Researcher: What surface does this nanobody cover on its target, a DRBM domain-containing protein from Agaricales?

Target: MSTNQHFRMQLNNRCQYLGKSHKFEDSTTGPQHQPTWTSIAYVNGIEYGQGSGPSRDVAKERAAQQALNALG

Starting nanobody: QVQLQESGGGLVQAGGSLRLSCAGSGREFSRMDSAWFRQAPGKEREFVSSIDSDGGWTVYRDSVKGRFTIARDNAANAVYLQMNSLKPEDTAVYYCAAMNENSYDHYWGQGTQVTVSS

Predicted starting complex, target first:
Amino acid sequence: MSTNQHFRMQLNNRCQYLGKSHKFEDSTTGPQHQPTWTSIAYVNGIEYGQGSGPSRDVAKERAAQQALNALG
Amino acid sequence: QVQLQESGGGLVQAGGSLRLSCAGSGREFSRMDSAWFRQAPGKEREFVSSIDSDGGWTVYRDSVKGRFTIARDNAANAVYLQMNSLKPEDTAVYYCAAMNENSYDHYWGQGTQVTVSS
Repeated sequence: MSTNQHFRMQLNNRCQYLGKSHKFEDSTTGPQHQPTWTSIAYVNGIEYGQGSGPSRDVAKERAAQQALNALG
Repeated sequence: QVQLQESGGGLVQAGGSLRLSCAGSGREFSRMDSAWFRQAPGKEREFVSSIDSDGGWTVYRDSVKGRFTIARDNAANAVYLQMNSLKPEDTAVYYCAAMNENSYDHYWGQGTQVTVSS
């Protein structure tokens, strides 16, 4: 069973419904061969979620999940 | 840049089956994750199912698990939703969506109507 619920696509859908913009900003920390990725999800320019993980995709999914939860 | 066209909707009696198709344009479609959403009148469009670009990872909303199957055929540039054991509450316009993970571009089809009569 996948833990990846495709939250990025679900966030896009929710934001279209609400008439709000969204975007992600990604960054890394730690050694370049094993970085920790962090992604911040913004809705209308306000931080709604943040996630971290071993890859950009994992970090974005975690940020999207948090943003979806915050949007209700 | 990418265009999506759904087909296969129609009227079916409860307990019946339909197979939806989403035809994608362009080579980029096979490198995108894809999903089906649906929207009943007066309701928010809701997630139904998704599939990774290579077909190895699928997700379903709880209410359709065991009844719906998402699949893709990248040689045909298409994604499918096999819908079995249909219920009146499955009545909705079904939309195909695709997302490019790197650019975060999202693409949506125009929708296909599914009507399940009791």

Modeller: Mainly a helix running from about R8 to Y17, the loop before it, and a neighbouring strand carrying F24. Numbering is sequential along each chain, with no antibody scheme. None of these binders has been made or assayed, so every structure and outcome is a computed prediction.

Researcher: The binder's H106, in CDR3, packs against target M9 and N12. What is the expected outcome of H106D?

Modeller: Probably diminished binding. The mutant has no reliable placement, so I can only infer that a charge suits this spot poorly.

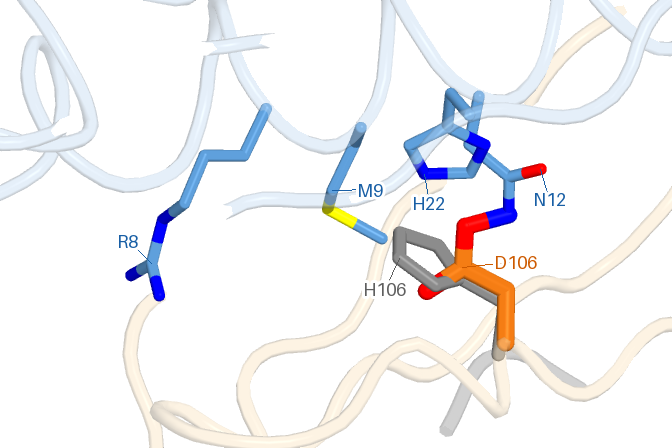
H106D near target R8, M9, N12 and H22, with the old side chain gray, the new one orange and target residues blue. Dashes in these pictures mark polar contacts in a single prediction; the text goes by what most predictions agree on, which may be fewer bonds.

Researcher: T58, in CDR2, makes no lasting target contact. Does T58D compromise recognition?

Modeller: No, predicted recognition is about the same. The aspartate also stays off the target, although binder D52 gains a hydrogen bond to target N4. The starting design remains the incumbent, our best so far.

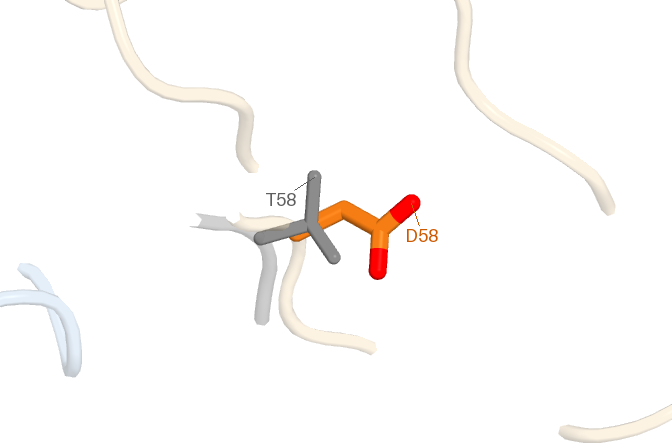
T58D, with no target residue close enough to draw.

Researcher: Also in CDR2, S50 packs on and hydrogen-bonds to target H6, while D52 grazes target N4 and H6. How would S50T with D52E change the interaction?

Modeller: It would likely weaken it, and the pose is uncertain. Both side chains grow, perhaps crowding H6, but I can't separate their effects.

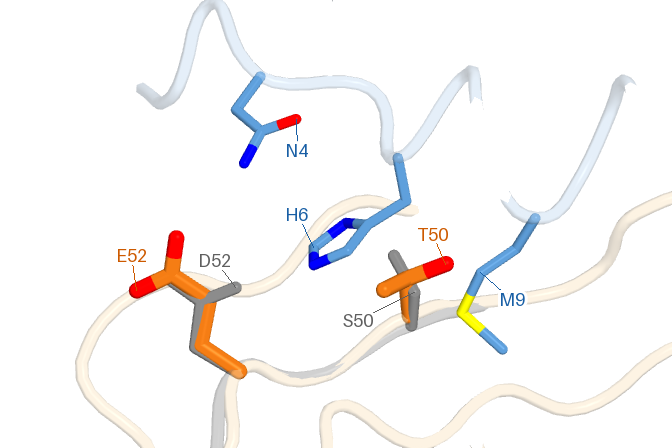
S50T and D52E laid onto the earlier design's pose, near target N4, H6 and M9.

Researcher: Would D52A alone, removing that light touch, hurt how the binder sticks?

Modeller: Yes, it's predicted to hurt, and no convincing complex emerges. The carboxylate may matter to the target's polar loop more than its slight contact suggests.

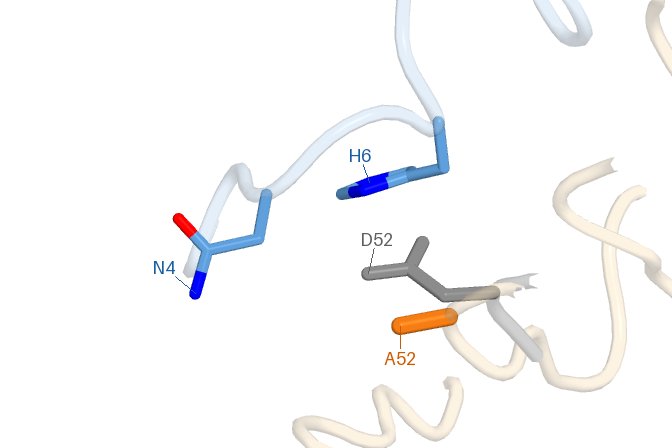
D52A beside target N4 and H6.

Researcher: In CDR3, E101 sits near a like charge, target D57, and Y104 packs on target F24. Quick check on E101L with Y104I: gain, loss, or wash?

Modeller: A predicted wash. The backbone of L101 hydrogen-bonds to target R8, I104 rests against target H22, K23 and F24, and binder H106 bonds to R8's backbone. These additions bring no clear benefit, so neither change is kept.

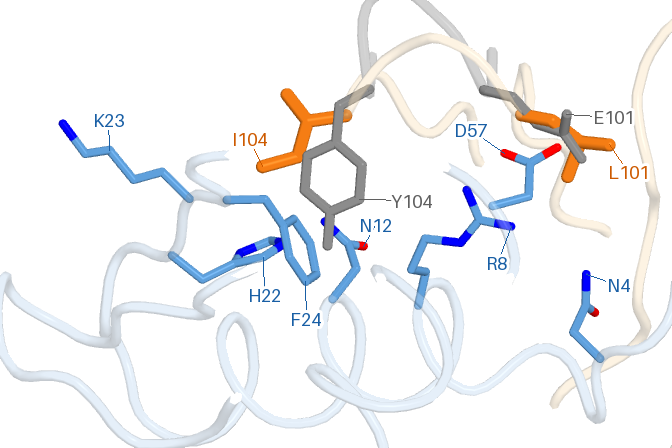
E101L and Y104I, with target residues including R8, H22, F24 and D57.

Researcher: W57, in CDR2, lies against target S2 and N4. What should we expect from W57R with Y104L, which again replaces the ring on F24?

Modeller: Probably unchanged binding. R57 keeps the packing and hydrogen-bonds to N4's backbone, L104 still meets F24, and binder E44 stops packing on target R14. Neither aromatic ring seems essential.

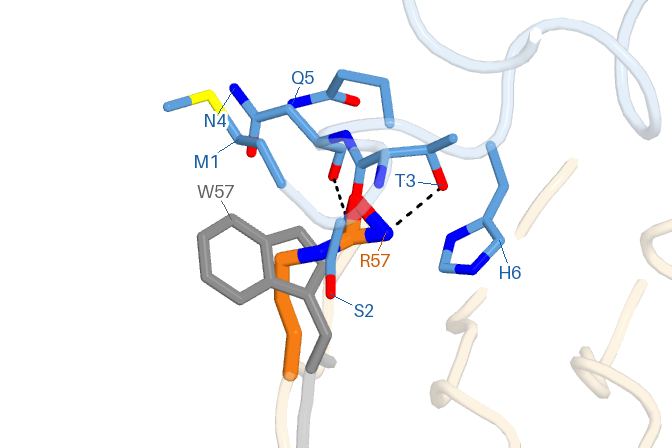
W57R beside target residues M1 through H6.

Researcher: S34, in CDR1, only brushes target M9. Does S34T compromise recognition?

Modeller: No, it looks unaffected in the model. Threonine brushes M9 just as lightly, so the extra methyl apparently adds little.

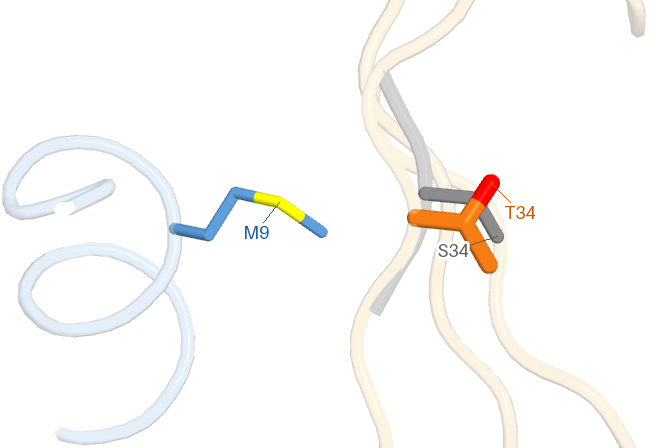
S34T near target M9.

Researcher: How would S50D, replacing the hydroxyl that bonds to target H6, change the interaction?

Modeller: It is expected to weaken it. No trustworthy pose appears, but a larger, charged group may not fit where serine does.

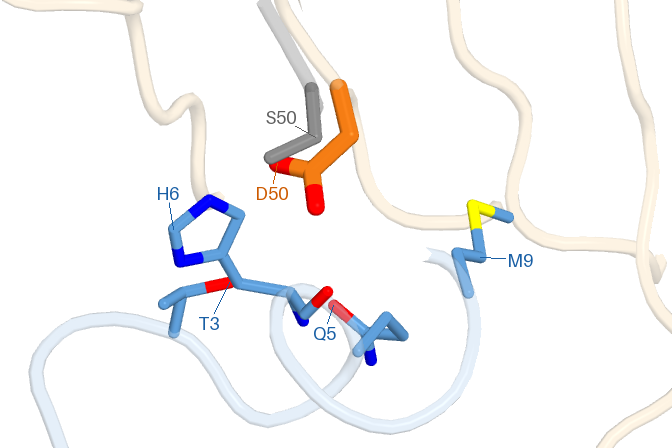
S50D among target T3, Q5, H6 and M9.

Researcher: Would Y104M, another substitution against target F24, hurt how the binder sticks?

Modeller: No, likely no real effect, though that prediction is doubtful because the mutant's placement is uncertain. Like the leucine and isoleucine mutants, it offers no evident advantage, and the incumbent stays.

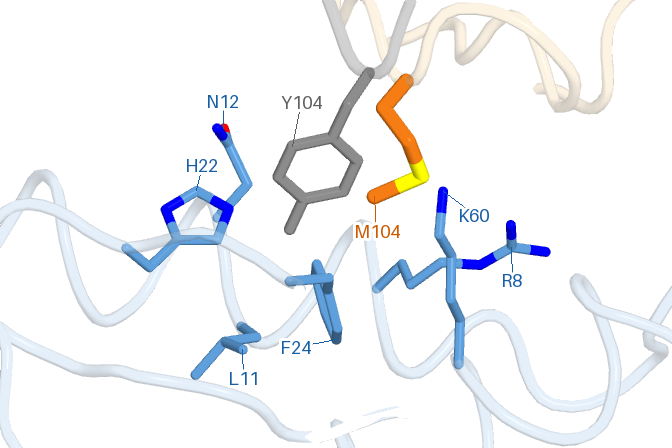
Y104M, with target residues including H22, F24 and K60.

Researcher: A97, at the base of CDR3, just reaches target M9. A97T: gain, loss, or wash?

Modeller: A predicted loss, without a dependable pose. A branched side chain might disturb the surface that receives M9, but the contacts don't settle it.

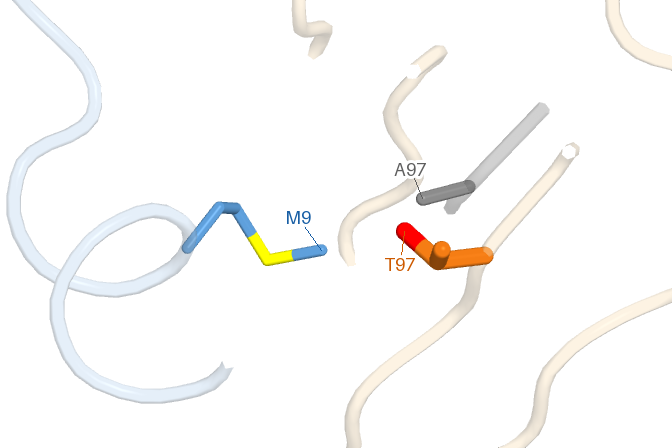
A97T near target M9.

Researcher: What is the expected outcome of S50G with H106W, altering the contacts with target H6 and with target M9 and N12?

Modeller: Probably diminished binding, and the docking is unclear. Glycine removes a hydroxyl and tryptophan adds bulk against the helix. Either could be responsible.

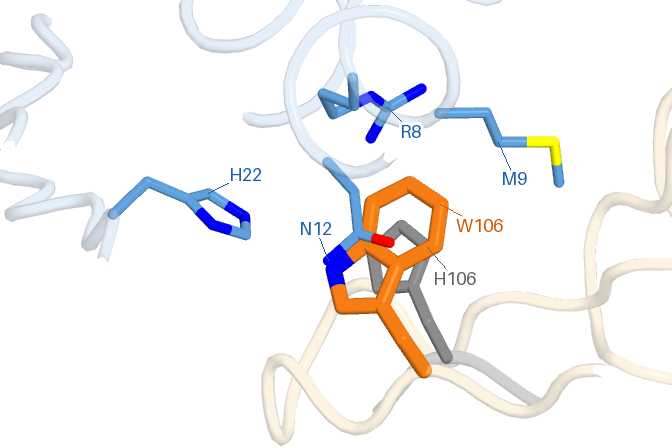
H106W near target R8, M9, N12 and H22.

Researcher: Does S50N, putting an amide beside target H6, compromise recognition?

Modeller: Yes, recognition is predicted to suffer, again with no settled pose. Every mutant lacking S50 has fared worse, suggesting that this spot needs both serine's small size and its hydroxyl.

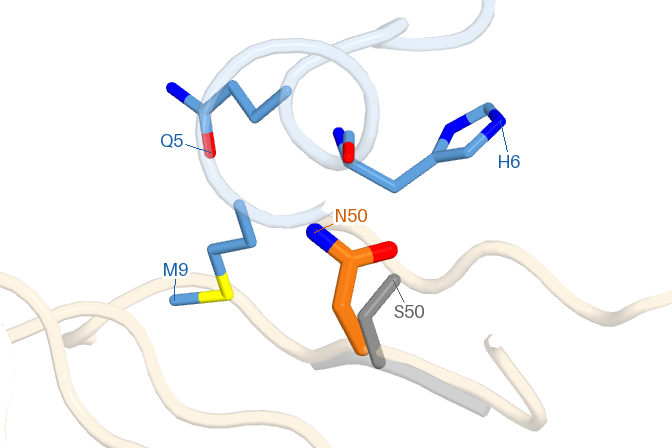
S50N beside target Q5, H6 and M9.

Researcher: Y104 rests on target F24, and H106 on target M9 and N12. How would Y104D with H106N change the interaction?

Modeller: It would strengthen it greatly, by prediction, and this mutant becomes the incumbent. D104 still packs on F24, hydrogen-bonds to its backbone, and forms a salt bridge with target K60, while its own backbone bonds to target H22. N106 keeps the old packing, hydrogen-bonds to M9's backbone, and engages N12 through both side chain and backbone. Binder D105 also bonds to N12, as binder W108 loses that bond.

The polar network probably anchors CDR3 across helix and strand, though the credit belongs to the pair.

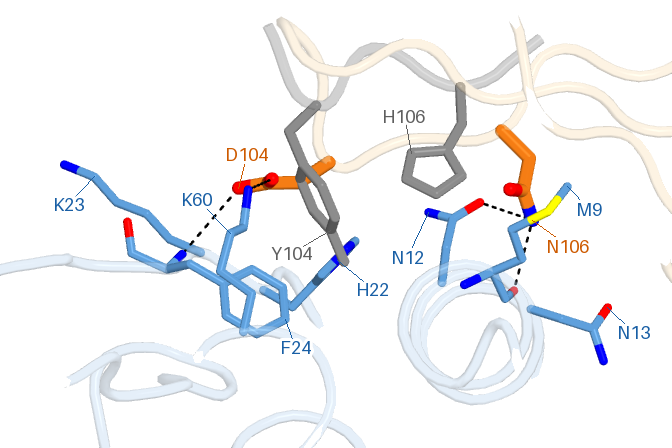
Y104D and H106N, with target residues including M9, N12, H22, F24 and K60.

Researcher: On this incumbent, T58 still has no steady target contact. Would T58D hurt here?

Modeller: No, it should help, actually, according to the prediction, and it is carried forward. D58 stays off the target, but binder D104 gains a salt bridge with target R8. The contacts don't explain that distant effect. A change that was neutral earlier can evidently matter in another background.

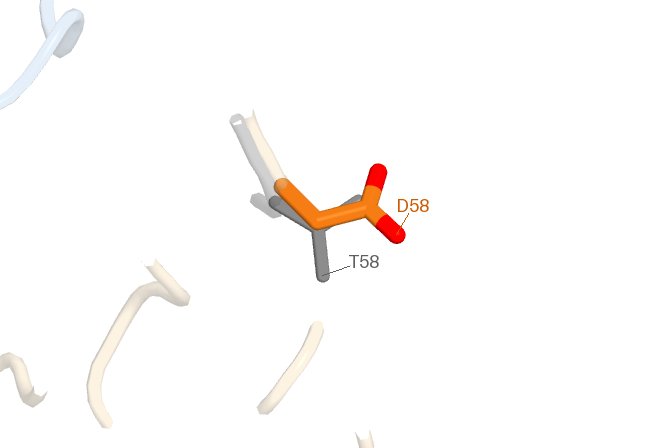
T58D, with no target residue within drawing range.

Researcher: N106 packs on and hydrogen-bonds to target M9 and N12. N106D: gain, loss, or wash?

Modeller: A large predicted loss. D106 keeps the packing and gains a salt bridge with target R8, but of its former hydrogen bonds only the one from its backbone to N12 survives. Binder D52 loses its bonds to target N4 and H6, despite added contacts from binder M99 and D104. Aspartate lacks the amide's hydrogen-bond donor, which is probably what M9's backbone carbonyl needs.

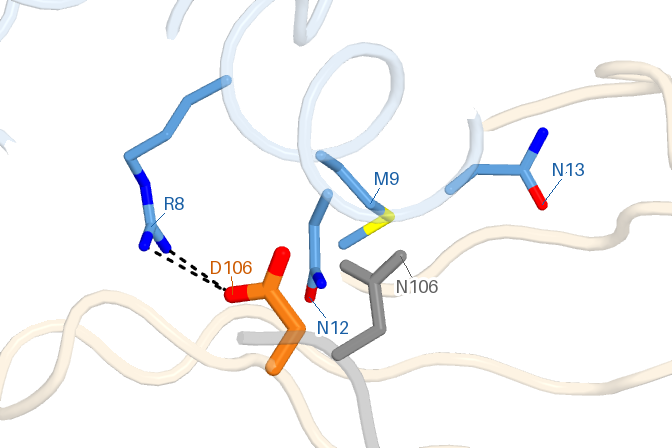
N106D beside target R8, M9, N12 and N13.

Researcher: And what is the expected outcome of N106I at those same contacts?

Modeller: Probably much diminished binding. Isoleucine packs on M9 and N12 but makes no hydrogen bonds. Binder W108 regains its bond to N12 and V59 touches target N4, while D52 lets go of N4 and D104 loses its bridge to R8. Packing alone apparently can't replace the amide, so N106 stays.

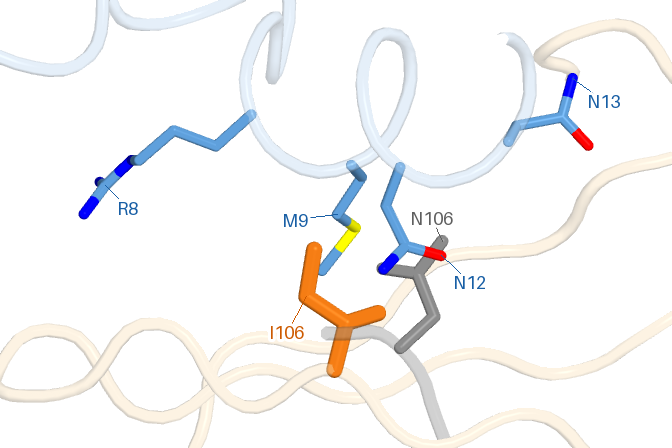
N106I beside target R8, M9, N12 and N13.

Researcher: D33, in CDR1, now hydrogen-bonds to target N4 and H6 and packs on H6. A98, in CDR3, skims target M9. Does D33S with A98G compromise recognition?

Modeller: Yes, in the model it does. S33 only grazes H6 and M9, and G98 still skims M9. The lost hydrogen bonds are a plausible cause, though glycine could also loosen CDR3.

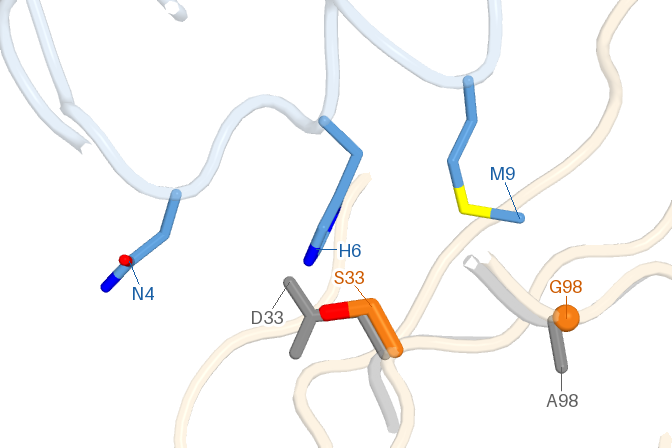
D33S and A98G near target N4, H6 and M9.

Researcher: In the incumbent, binder W57 packs on target S2. How would W57S change the interaction?

Modeller: It should strengthen it, by prediction, and the change is kept. S57 hydrogen-bonds to target N4's backbone, although binder D33 loses its bond to H6 and D52 no longer packs on N4. Arginine made a similar bond in a mutant that gained nothing, so serine's smaller size or the new background may also matter.

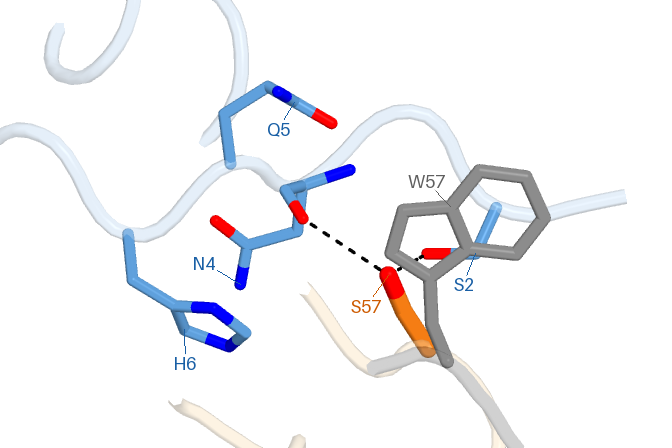
W57S beside target S2, N4, Q5 and H6.

Researcher: Which design is best overall?

Modeller: That one, carrying W57S, T58D, Y104D and H106N. Its predicted binding is far better than the starting design's, with a confidently modelled interface.

Final nanobody: QVQLQESGGGLVQAGGSLRLSCAGSGREFSRMDSAWFRQAPGKEREFVSSIDSDGGSDVYRDSVKGRFTIARDNAANAVYLQMNSLKPEDTAVYYCAAMNENSDDNYWGQGTQVTVSS

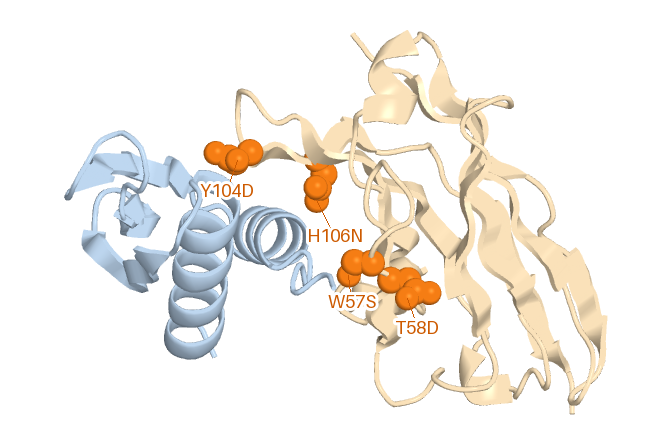
The final complex, with the target pale blue, the binder pale orange and side chains that differ from the start as orange spheres.

Researcher: So what does this target want from a binder?

Modeller: The predictions favor compact polar side chains on either side of a packed centre. In CDR3, that means an aspartate at 104 reaching target R8 and K60, and a neutral amide at 106 bonding to target M9 and N12, supported by D105. Against the target's N4 and H6, they favor serines at 50 and 57 and aspartates at 33 and 52. D58 helps in this background without direct contact.

Binder A35 and M99 pack on target M9, while framework residues F37, E44, R45, F47 and W108 cover the helix from Q10 to Y17, with E44 pairing with R14. These were never varied, so their ideal chemistry is unknown.

The predictions argue against replacing S50 or D52, enlarging A97, making D33S and A98G together, or putting an acid or a purely hydrophobic side chain at 106. Exchanging Y104 for other hydrophobic residues offers no evident gain.